The target is the urease accessory protein UreE from Campylobacter, a nickel-binding protein that helps urease receive its metal; the sequence shown may be one domain of it. The binder is a minibinder of 72 residues. Every structure and every binding outcome below comes from a structure prediction model, not from an experiment.

Target sequence: MIITDILGTVLEDKFSKYKLVYTTMSYDHTHKKIQTLAADDGKEFRFRLDESVRVRGLNDGDVFFVDEEKQTLYAIKISEILCLVIKTKTPANSASIGYLIGNRHAKLYFGESENEFLTPYEKTIEDMLSVVSNIELSKEHRVLAPEKSLMNILPNSQDIHHHSH

Starting binder, the first template: QSEDDPTAFAGLSRDSLIQTIKLATRILRETLGELRRAIRRGAPREEIQALTAKARDLIRKLRQLFNALAAQ

Predicted complex (target, then binder):
Amino acid sequence: MIITDILGTVLEDKFSKYKLVYTTMSYDHTHKKIQTLAADDGKEFRFRLDESVRVRGLNDGDVFFVDEEKQTLYAIKISEILCLVIKTKTPANSASIGYLIGNRHAKLYFGESENEFLTPYEKTIEDMLSVVSNIELSKEHRVLAPEKSLMNILPNSQDIHHHSH
Amino acid sequence: QSEDDPTAFAGLSRDSLIQTIKLATRILRETLGELRRAIRRGAPREEIQALTAKARDLIRKLRQLFNALAAQ
Repeated sequence: MIITDILGTVLEDKFSKYKLVYTTMSYDHTHKKIQTLAADDGKEFRFRLDESVRVRGLNDGDVFFVDEEKQTLYAIKISEILCLVIKTKTPANSASIGYLIGNRHAKLYFGESENEFLTPYEKTIEDMLSVVSNIELSKEHRVLAPEKSLMNILPNSQDIHHHSH
Repeated sequence: QSEDDPTAFAGLSRDSLIQTIKLATRILRETLGELRRAIRRGAPREEIQALTAKARDLIRKLRQLFNALAAQ
């Protein structure tokens, strides 16, 4: 089964009368144009998406296929992963966290508030940040949603090139 | 209009209901935080109205999802 478009979200009224099968994916595969995913019922889907996925990403609850015979939706579920949760107190703290995480080429996401940031848990990142003043660290399982990525300020983040002179 | 449509989400398994509730709850928390920040900064009325409508719709969806879960 080849998938070329996203049809909406599981939360839309037009989908509320269907059965639902989730297709689980990792947070770091949400911007891939081409991939094969297996749904929770074992059905296989080959994604062939256009360039818009490089910006939007596949989101939690995205409906990509409707089986009208079975009255069943197929939708994306992004796995929870263990994250380092970083709470900051000032804009300067937030800027410093962005610099430090970016310098290590790690992923950074906004959390549920303006002063909360998420990165996939790595002990080395935790150790680096443990000596930073005026931040709070914890570990929690979270969904890293593509709309919360700090890279969203850059169009086509996968294709951006730095040119040196 | 009724916000308690008893057939909404009735076809979802218990696990799918729980997952969909988690999704809707996360989006609602983010929407309410966004709304609070918009009010604090004096955002345009249209932005505040859109965020409020989004939050109300999510609350309606959560009511439907919890009703479906309770009927399991």

The site on the target is mixed in character. Leu11, Leu20 and Val143 offer nonpolar surface, and Tyr22 adds an aromatic ring. Around them lie acidic residues (Asp13, Asp60, Glu112, Glu114, Glu147) and basic ones (Lys17, Lys19, Lys77, Lys148). The binder meets this surface with an N-terminal loop, its first helix and part of its second helix. In the starting model, binder Leu23 and Ala24 cover target Leu11, binder Arg26 pairs with target Asp60, and binder Arg60 and Lys61 pair with target Asp13.

Each mutant is compared with the template, the best design so far. A mutant replaces the template only when it is predicted to bind better.

## Mutant 1: F9Y

Q: I wonder if you could help me understand the predicted effect of F9Y on how well the binder recognises the target. Phe9 sits in the N-terminal loop, where its backbone hydrogen-bonds to the backbone of target Ser16 and its side chain rests against that residue.

A: Recognition is predicted to improve, and Tyr9 enters the template. It keeps both contacts with Ser16 and shows no new one, so the contacts don't explain the gain. The added hydroxyl may simply suit a polar neighbourhood better than a bare ring.

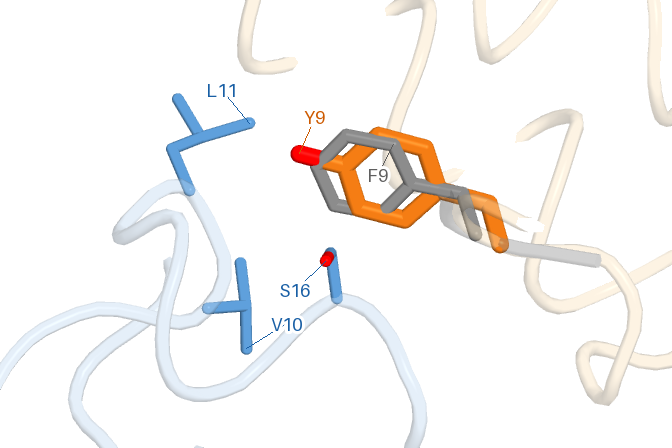
Close-up of F9Y, with the old side chain in gray, the new one in orange and target residues Val10, Leu11 and Ser16 in blue. The close-ups each come from a single predicted structure, whose polar contacts are dashed; the text follows the consensus of the predictions, so the two can differ.

## Mutant 2: L23R

Q: Weaker or stronger, by prediction: the binder with L23R? Leu23 lies on the first helix and packs against target Leu11 and Asp60.

A: Much weaker, the model expects, so Leu23 stays. No dependable placement of the mutant emerges, and its new contacts can't be read. A likely reason is that a long charged side chain is a poor partner for nonpolar Leu11.

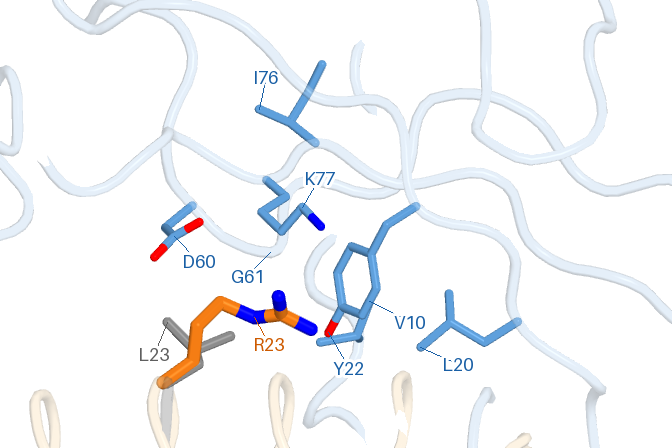
Close-up of L23R, the variant laid onto the earlier design's pose, with target residues Val10, Leu20, Tyr22, Asp60, Gly61, Ile76 and Lys77.

## Mutant 3: L23N

Q: I'd welcome your opinion on whether L23N pushes the predicted affinity of the binder up or down. The template still has Leu23 against target Leu11 and Asp60, and asparagine is smaller than arginine and uncharged.

A: Down, and by a wide margin in the prediction; the template is unchanged. Again the model finds no pose it can trust. Since a neutral polar residue fares as badly as a charged one, the position probably needs a nonpolar side chain.

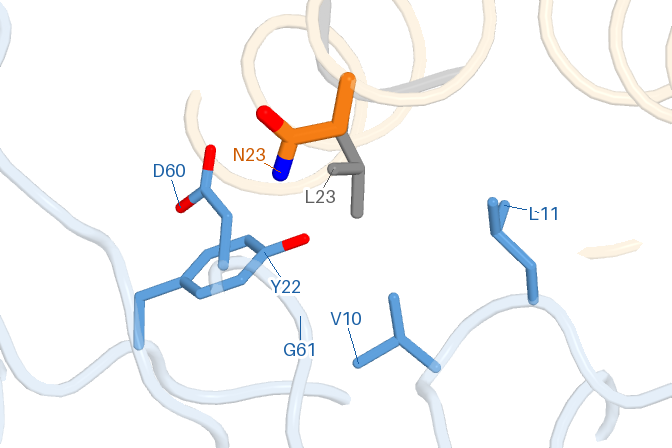
Close-up of L23N, the variant laid onto the earlier design's pose, with target residues Val10, Leu11, Tyr22, Asp60 and Gly61.

## Mutant 4: Q19V

Q: Would the Q19V variant be preferred over the template for engaging the target, as modelled? Gln19, on the first helix, packs against target Tyr22 and Lys77.

A: No; neither is predicted to bind better, and Gln19 stays. Val19 covers the same two residues, and binder Glu30 gains a salt bridge with target Lys148. The contact here seems to depend little on polarity, as glutamine and valine both supply it.

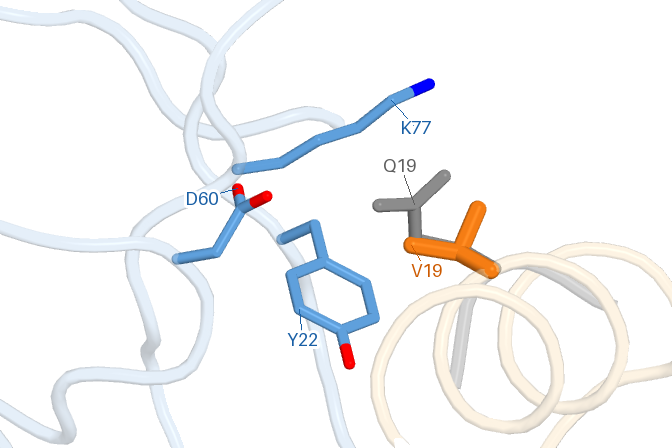
Close-up of Q19V, with target residues Tyr22, Asp60 and Lys77.

## Mutant 5: Y9F, G11F, Q19A and A24G

Q: Take four changes together: Y9F, G11F, Q19A and A24G. What do they do to predicted recognition? Tyr9 contacts target Ser16, Gly11 only grazes Lys19, Gln19 packs on Tyr22 and Lys77, and Ala24 packs on Leu11.

A: Recognition looks essentially the same in the model, and none of the four is carried forward. Phe9 keeps the Ser16 contacts, Phe11 now lies against Lys17 and Lys19, and Ala19 still covers Tyr22 and Lys77. Gly24 has little left to offer Leu11. Gains and losses may cancel, but the set can't say which change does what.

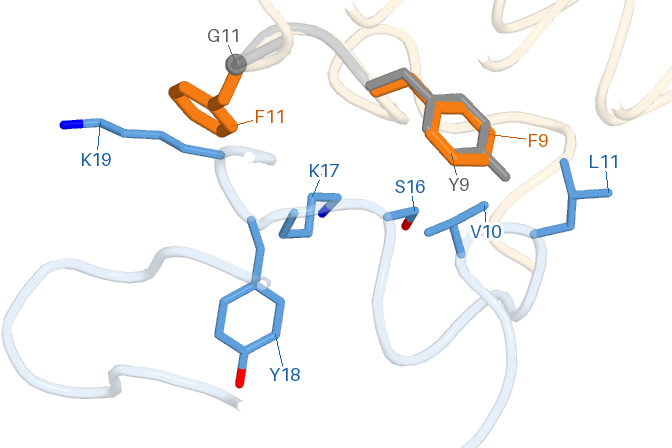
Close-up of Y9F and G11F, with target residues Val10, Leu11, Ser16, Lys17, Tyr18 and Lys19.

## Mutant 6: R37M

Q: Weaker or stronger, by prediction: the binder with R37M? Arg37, further along the first helix, makes only slight contact with target Ser113 and Glu114.

A: Neither, as far as the model can tell, and Arg37 remains. Met37 packs on Glu114, and binder Arg29 now also packs on Glu112. Arginine's positive charge seems to earn little here, as it formed no salt bridge in the template.

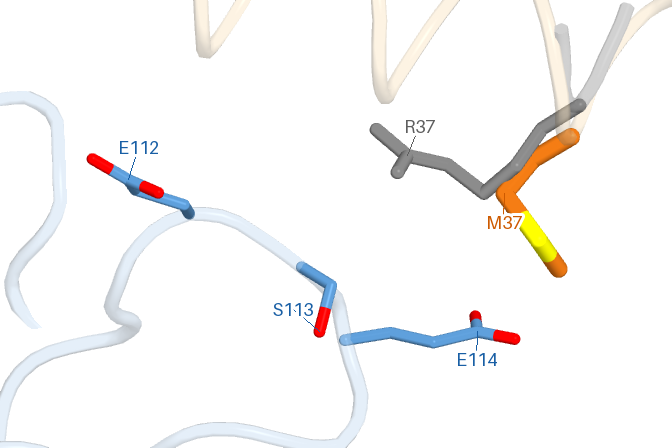
Close-up of R37M, with target residues Glu112, Ser113 and Glu114.

## Mutant 7: D5Q

Q: Does D5Q push the predicted affinity up or down? Asp5, in the N-terminal loop, forms a salt bridge with target Lys17.

A: Neither direction, it seems from the prediction, and Asp5 stays. Gln5 makes no lasting contact with the target, and the hydrogen bond from binder Thr7 to Lys17 goes too. Losing both at no visible cost suggests that this charge pair contributes little.

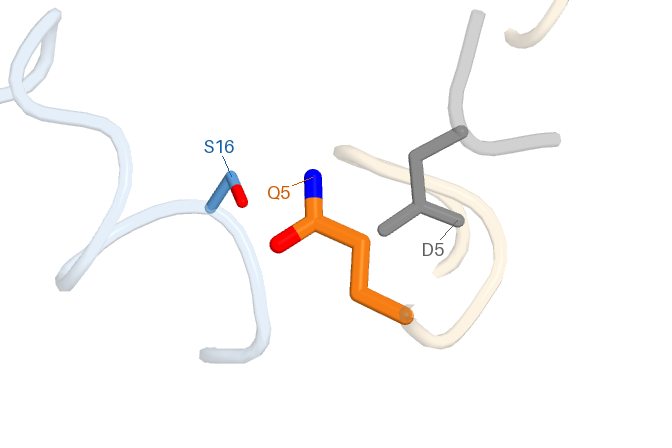
Close-up of D5Q, the old binder laid onto the new pose, with target residue Ser16.

## Mutant 8: R26D

Q: Would the R26D variant be preferred over the template for engaging the target, as modelled? Arg26, on the first helix, forms a salt bridge with target Asp60 and packs on Val143.

A: No; the template is predicted to bind far better, and it keeps Arg26. Asp26 holds no steady contact with the target, and a new salt bridge between binder Glu30 and target Lys148 doesn't make up for that. The change puts a negative charge where the partner, Asp60, is already negative, so repulsion probably replaces attraction.

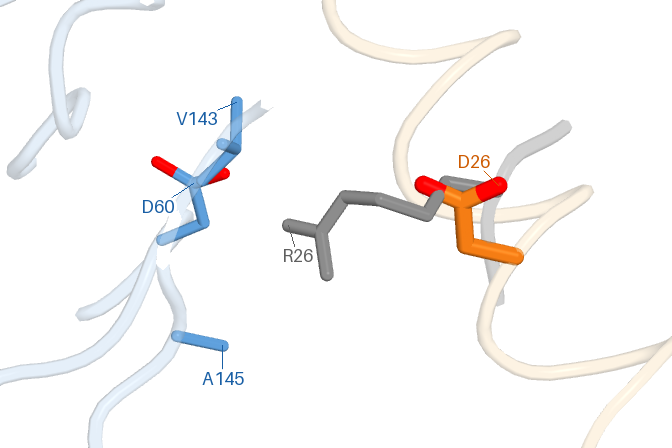
Close-up of R26D, with target residues Asp60, Val143 and Ala145.

## Mutant 9: L12F, L23P, R37N and L58F

Q: Now four changes at once: L12F, L23P, R37N and L58F. How do they affect predicted recognition? Leu12 packs on target Leu20, Leu23 on Leu11 and Asp60, Arg37 grazes Ser113 and Glu114, and Leu58, on the second helix, grazes Leu11.

A: Recognition suffers badly in the prediction, and none of the changes is kept. Phe12 still packs on Leu20 and Phe58 still grazes Leu11, but Pro23 and Asn37 have no steady contact. Binder Asp5 and Thr7 lose their bonds to Lys17, and Ala24 loses its packing on Leu11. Proline tends to disrupt helices, which may contribute, though the set doesn't isolate it.

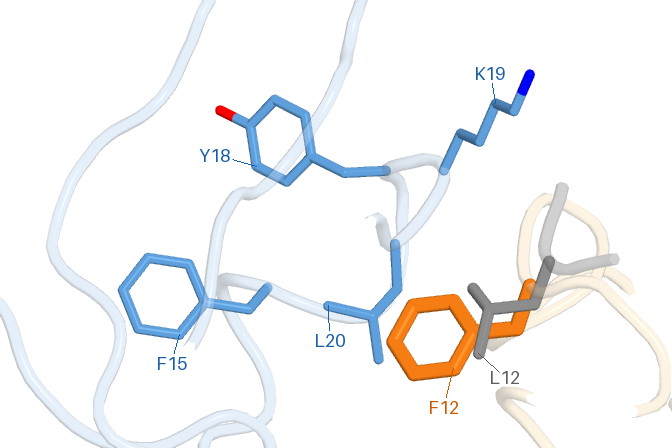
Close-up of L12F, with target residues Phe15, Tyr18, Lys19 and Leu20.

## Mutant 10: A24L

Q: Weaker or stronger, by prediction: the binder with A24L? Ala24 is a small residue on the first helix, packed against target Leu11.

A: Much weaker, according to the model, so Ala24 stays. The mutant has no reliable pose, and its contacts can't be compared. Leucine is just as nonpolar as the site would seem to like, so the likelier problem is its size.

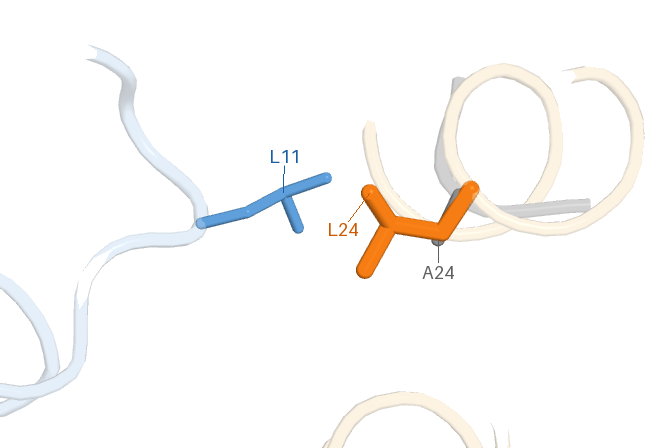
Close-up of A24L, the variant laid onto the earlier design's pose, with target residue Leu11.

## Mutant 11: R29Q

Q: I'd welcome your opinion on whether R29Q pushes the predicted affinity up or down. Arg29, on the first helix, forms a salt bridge with target Glu112.

A: Down, the model predicts, though less drastically than with A24L; Arg29 stays. Gln29 only brushes Glu112. Glutamine is polar but uncharged, so the loss of the salt bridge is the probable reason.

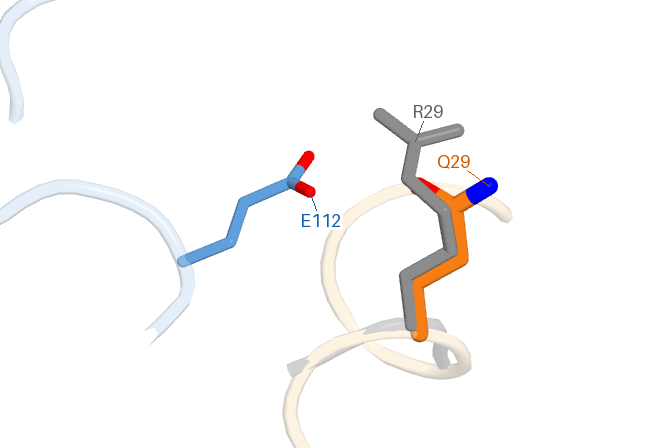
Close-up of R29Q, with target residue Glu112.

## Mutant 12: K61R

Q: Would the K61R variant be preferred over the template for engaging the target, as modelled? Lys61, on the second helix, forms a salt bridge with target Asp13, hydrogen-bonds to the backbone of Leu11 and packs on Leu11.

A: No; the template is predicted to bind far better, and Lys61 remains. Arg61 keeps the salt bridge and the hydrogen bond, but it packs on Asp13 instead of Leu11. That shift looks small beside so large a drop, and the contacts don't fully explain it. Arginine's bulkier head group may fit less well.

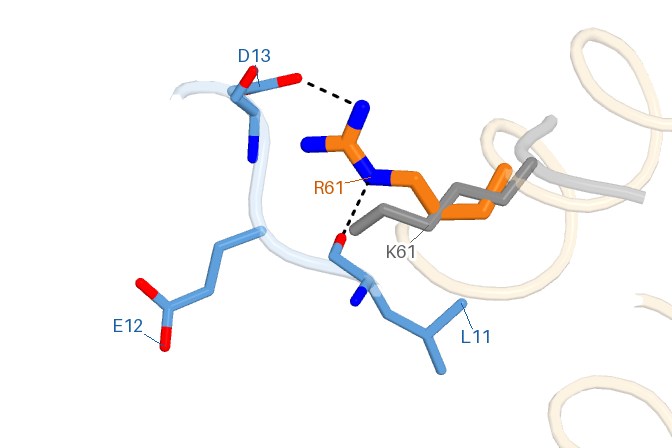
Close-up of K61R, with target residues Leu11, Glu12 and Asp13.

## Mutant 13: Q19Y

Q: What does Q19Y do to predicted recognition? Gln19 still packs on target Tyr22 and Lys77 in the template.

A: Recognition looks essentially the same in the model, and Gln19 stays. Tyr19 covers both residues and adds packing and a hydrogen bond to Asp60, while binder Leu23 loses its packing on Leu11. The new contacts may be offset by that loss.

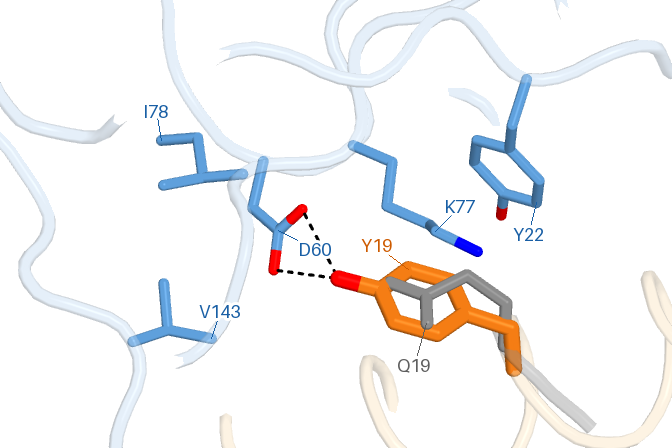
Close-up of Q19Y, with target residues Tyr22, Asp60, Lys77, Ile78 and Val143.

## Mutant 14: T20L

Q: Weaker or stronger, by prediction: the binder with T20L? Thr20, on the first helix, hydrogen-bonds to target Tyr22.

A: Much weaker, the prediction says, and Thr20 is kept. Leu20 packs on target Val10 and Leu20, Leu12 gains packing on Lys19, and Glu30 gains a salt bridge with Lys148. Against that, the bond to Tyr22 is gone, as is binder Ser16's hydrogen bond to the backbone of target Leu20. Leucine can't replace threonine's polar group, which probably matters more here than added nonpolar contact.

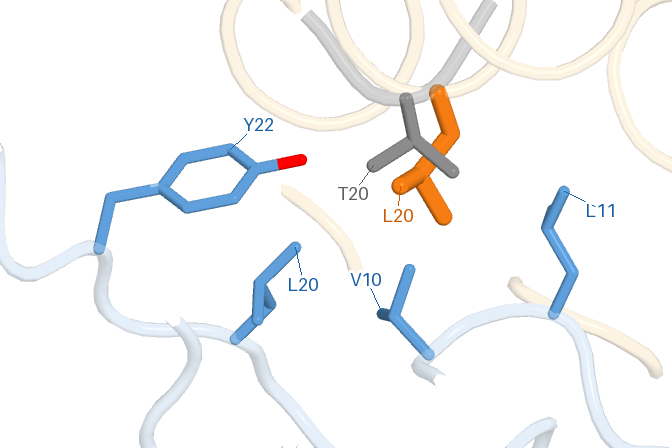
Close-up of T20L, with target residues Val10, Leu11, Leu20 and Tyr22.

## Mutant 15: S2K, G11N, S16N and R37Q

Q: Do S2K, G11N, S16N and R37Q together push the predicted affinity up or down? Ser2 has no steady contact, Gly11 grazes target Lys19, and Arg37 grazes Ser113 and Glu114. Ser16 hydrogen-bonds to the backbone of Leu20 and packs on Tyr22.

A: Up, by prediction, and all four changes enter the template. Asn11 hydrogen-bonds to the backbone of target Lys17 and packs on Lys19. Asn16 keeps both of the serine's contacts, Gln37 packs on Glu114, and Lys2 just reaches Asp13. Elsewhere, Tyr9 gains a hydrogen bond to the backbone of Leu11, and Arg29 packs on Glu112. Extra polar contacts in the loop may help, but the four changes can't be credited separately.

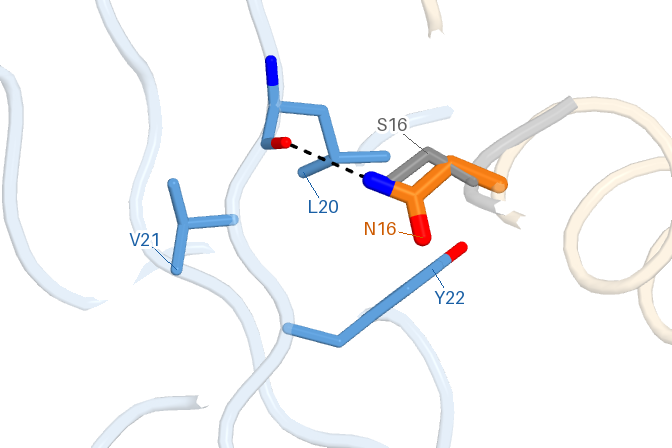
Close-up of S16N, with target residues Leu20, Val21 and Tyr22.

## Mutant 16: A8Y

Q: Would the A8Y variant be preferred over the new template for engaging the target, as modelled? Ala8, in the N-terminal loop, lightly touches target Ser16 and Lys17.

A: No; neither is predicted to bind better, and Ala8 stays. Tyr8 packs on Asp13, Ser16 and Lys17, so contact grows without a predicted benefit. These are polar residues, and covering them with a ring may gain little.

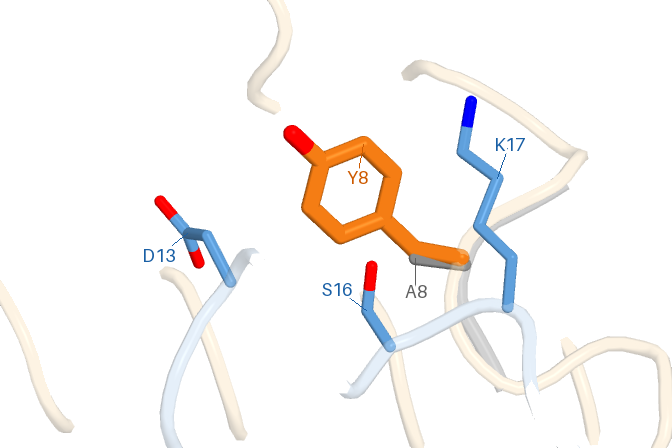
Close-up of A8Y, with target residues Asp13, Ser16 and Lys17.

## Mutant 17: N16R, R26K, E30M and L65V

Q: How do N16R, R26K, E30M and L65V together affect predicted recognition? Asn16 bonds to the backbone of target Leu20 and packs on Tyr22, while Arg26 pairs with Asp60 and packs on Val143. Glu30 packs on Lys148 but sits near the like-charged Glu147, and Leu65, on the second helix, grazes Leu11.

A: Recognition suffers severely in the model, and the template keeps its own four residues. The binder shifts on the target. Arg16 bonds to the backbones of Phe15 and Tyr18 and packs on Lys19 and Leu20, Lys26 keeps only the salt bridge, Met30 packs on Glu147 and Lys148, and Val65 has no steady contact. Leu12 and Gln19 pick up packing on Lys17 and Leu20 respectively, while Asp5 and Thr7 lose their contacts with Lys17. A large, charged residue at 16 may help to drive the shift, but no single change can be blamed.

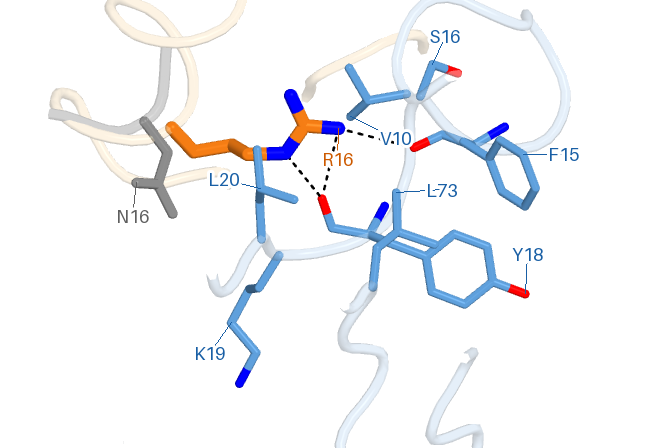
Close-up of N16R, the old binder laid onto the new pose, with target residues Val10, Phe15, Ser16, Tyr18, Lys19, Leu20 and Leu73.

## Mutant 18: A8V, K22L, A24V and E30Y

Q: Weaker or stronger, by prediction: the binder with A8V, K22L, A24V and E30Y? Ala8 grazes target Ser16 and Lys17, Lys22 grazes Glu80, Ala24 packs on Leu11, and Glu30 packs on Lys148 near Glu147.

A: Weaker, the model expects, and the template stands. Tyr30 packs on Gly111, Glu112 and Lys148, and Val24 still covers Leu11. Val8 touches only Ser16, and Leu22 has no steady contact. Arg26 gains packing on Asp60, but Thr7 loses its packing on Lys17 and Tyr9 its bond to the backbone of Leu11. Those loop losses may outweigh the new packing, though the four changes can't be separated.

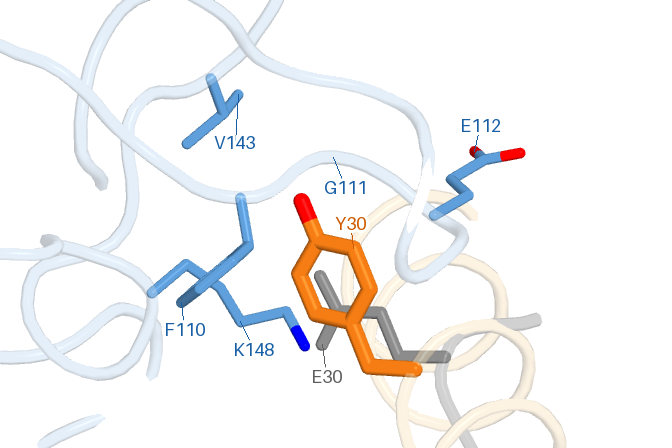
Close-up of E30Y, with target residues Phe110, Gly111, Glu112, Val143 and Lys148.

## The best design and its lessons

The best design overall is mutant 15. It carries F9Y, S2K, G11N, S16N and R37Q, and is predicted to bind better than the starting binder.

Final binder: QKEDDPTAYANLSRDNLIQTIKLATRILRETLGELRQAIRRGAPREEIQALTAKARDLIRKLRQLFNALAAQ

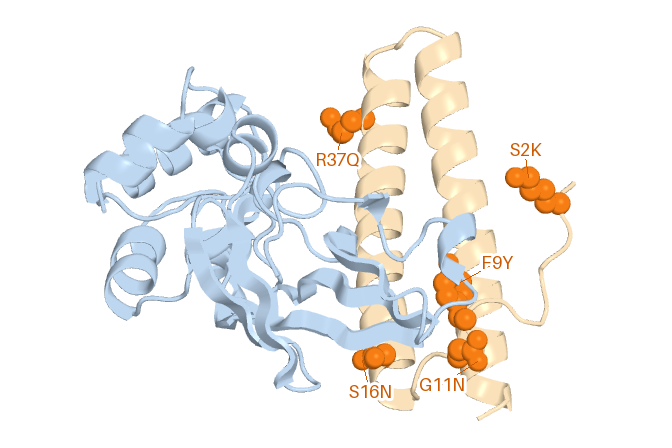
The whole final complex, with the target in pale blue, the binder in pale orange and the side chains that differ from the start as orange spheres.

Q: What does this target want from a binder?

A: The predictions favor a small nonpolar centre held in place by well-matched charges. At binder position 23, facing target Leu11, they favor leucine: arginine and asparagine each fail alone, and proline appears in a failing set. Position 24 favors alanine. Leucine there fails alone, while glycine and valine were tried only in sets and remain unsettled.

Around that centre, charge matters. Position 26 should be positive to face Asp60, and aspartate is strongly disfavored; lysine is unsettled, having been tried only in a set. Position 29 favors arginine opposite Glu112. Position 61 favors lysine in particular, as even arginine is predicted to do much worse. Position 20 favors threonine, which can bond to Tyr22, over leucine.

Other positions are more forgiving. Position 19 accepts glutamine, valine or tyrosine with little predicted difference, and Asp5 and Arg37 can each be replaced without a visible penalty. In the loop, tyrosine at 9 is favored over phenylalanine by one direct comparison, although a set that reversed it came out level. Asparagine at 11 and 16 belongs to a favorable set, but its own share is unknown.

What to avoid, then, is polarity at 23, bulk such as leucine at 24, a negative charge at 26, and the loss of the polar group at 20. More contact is no guarantee either: A8Y and Q19Y both add contacts without a predicted gain.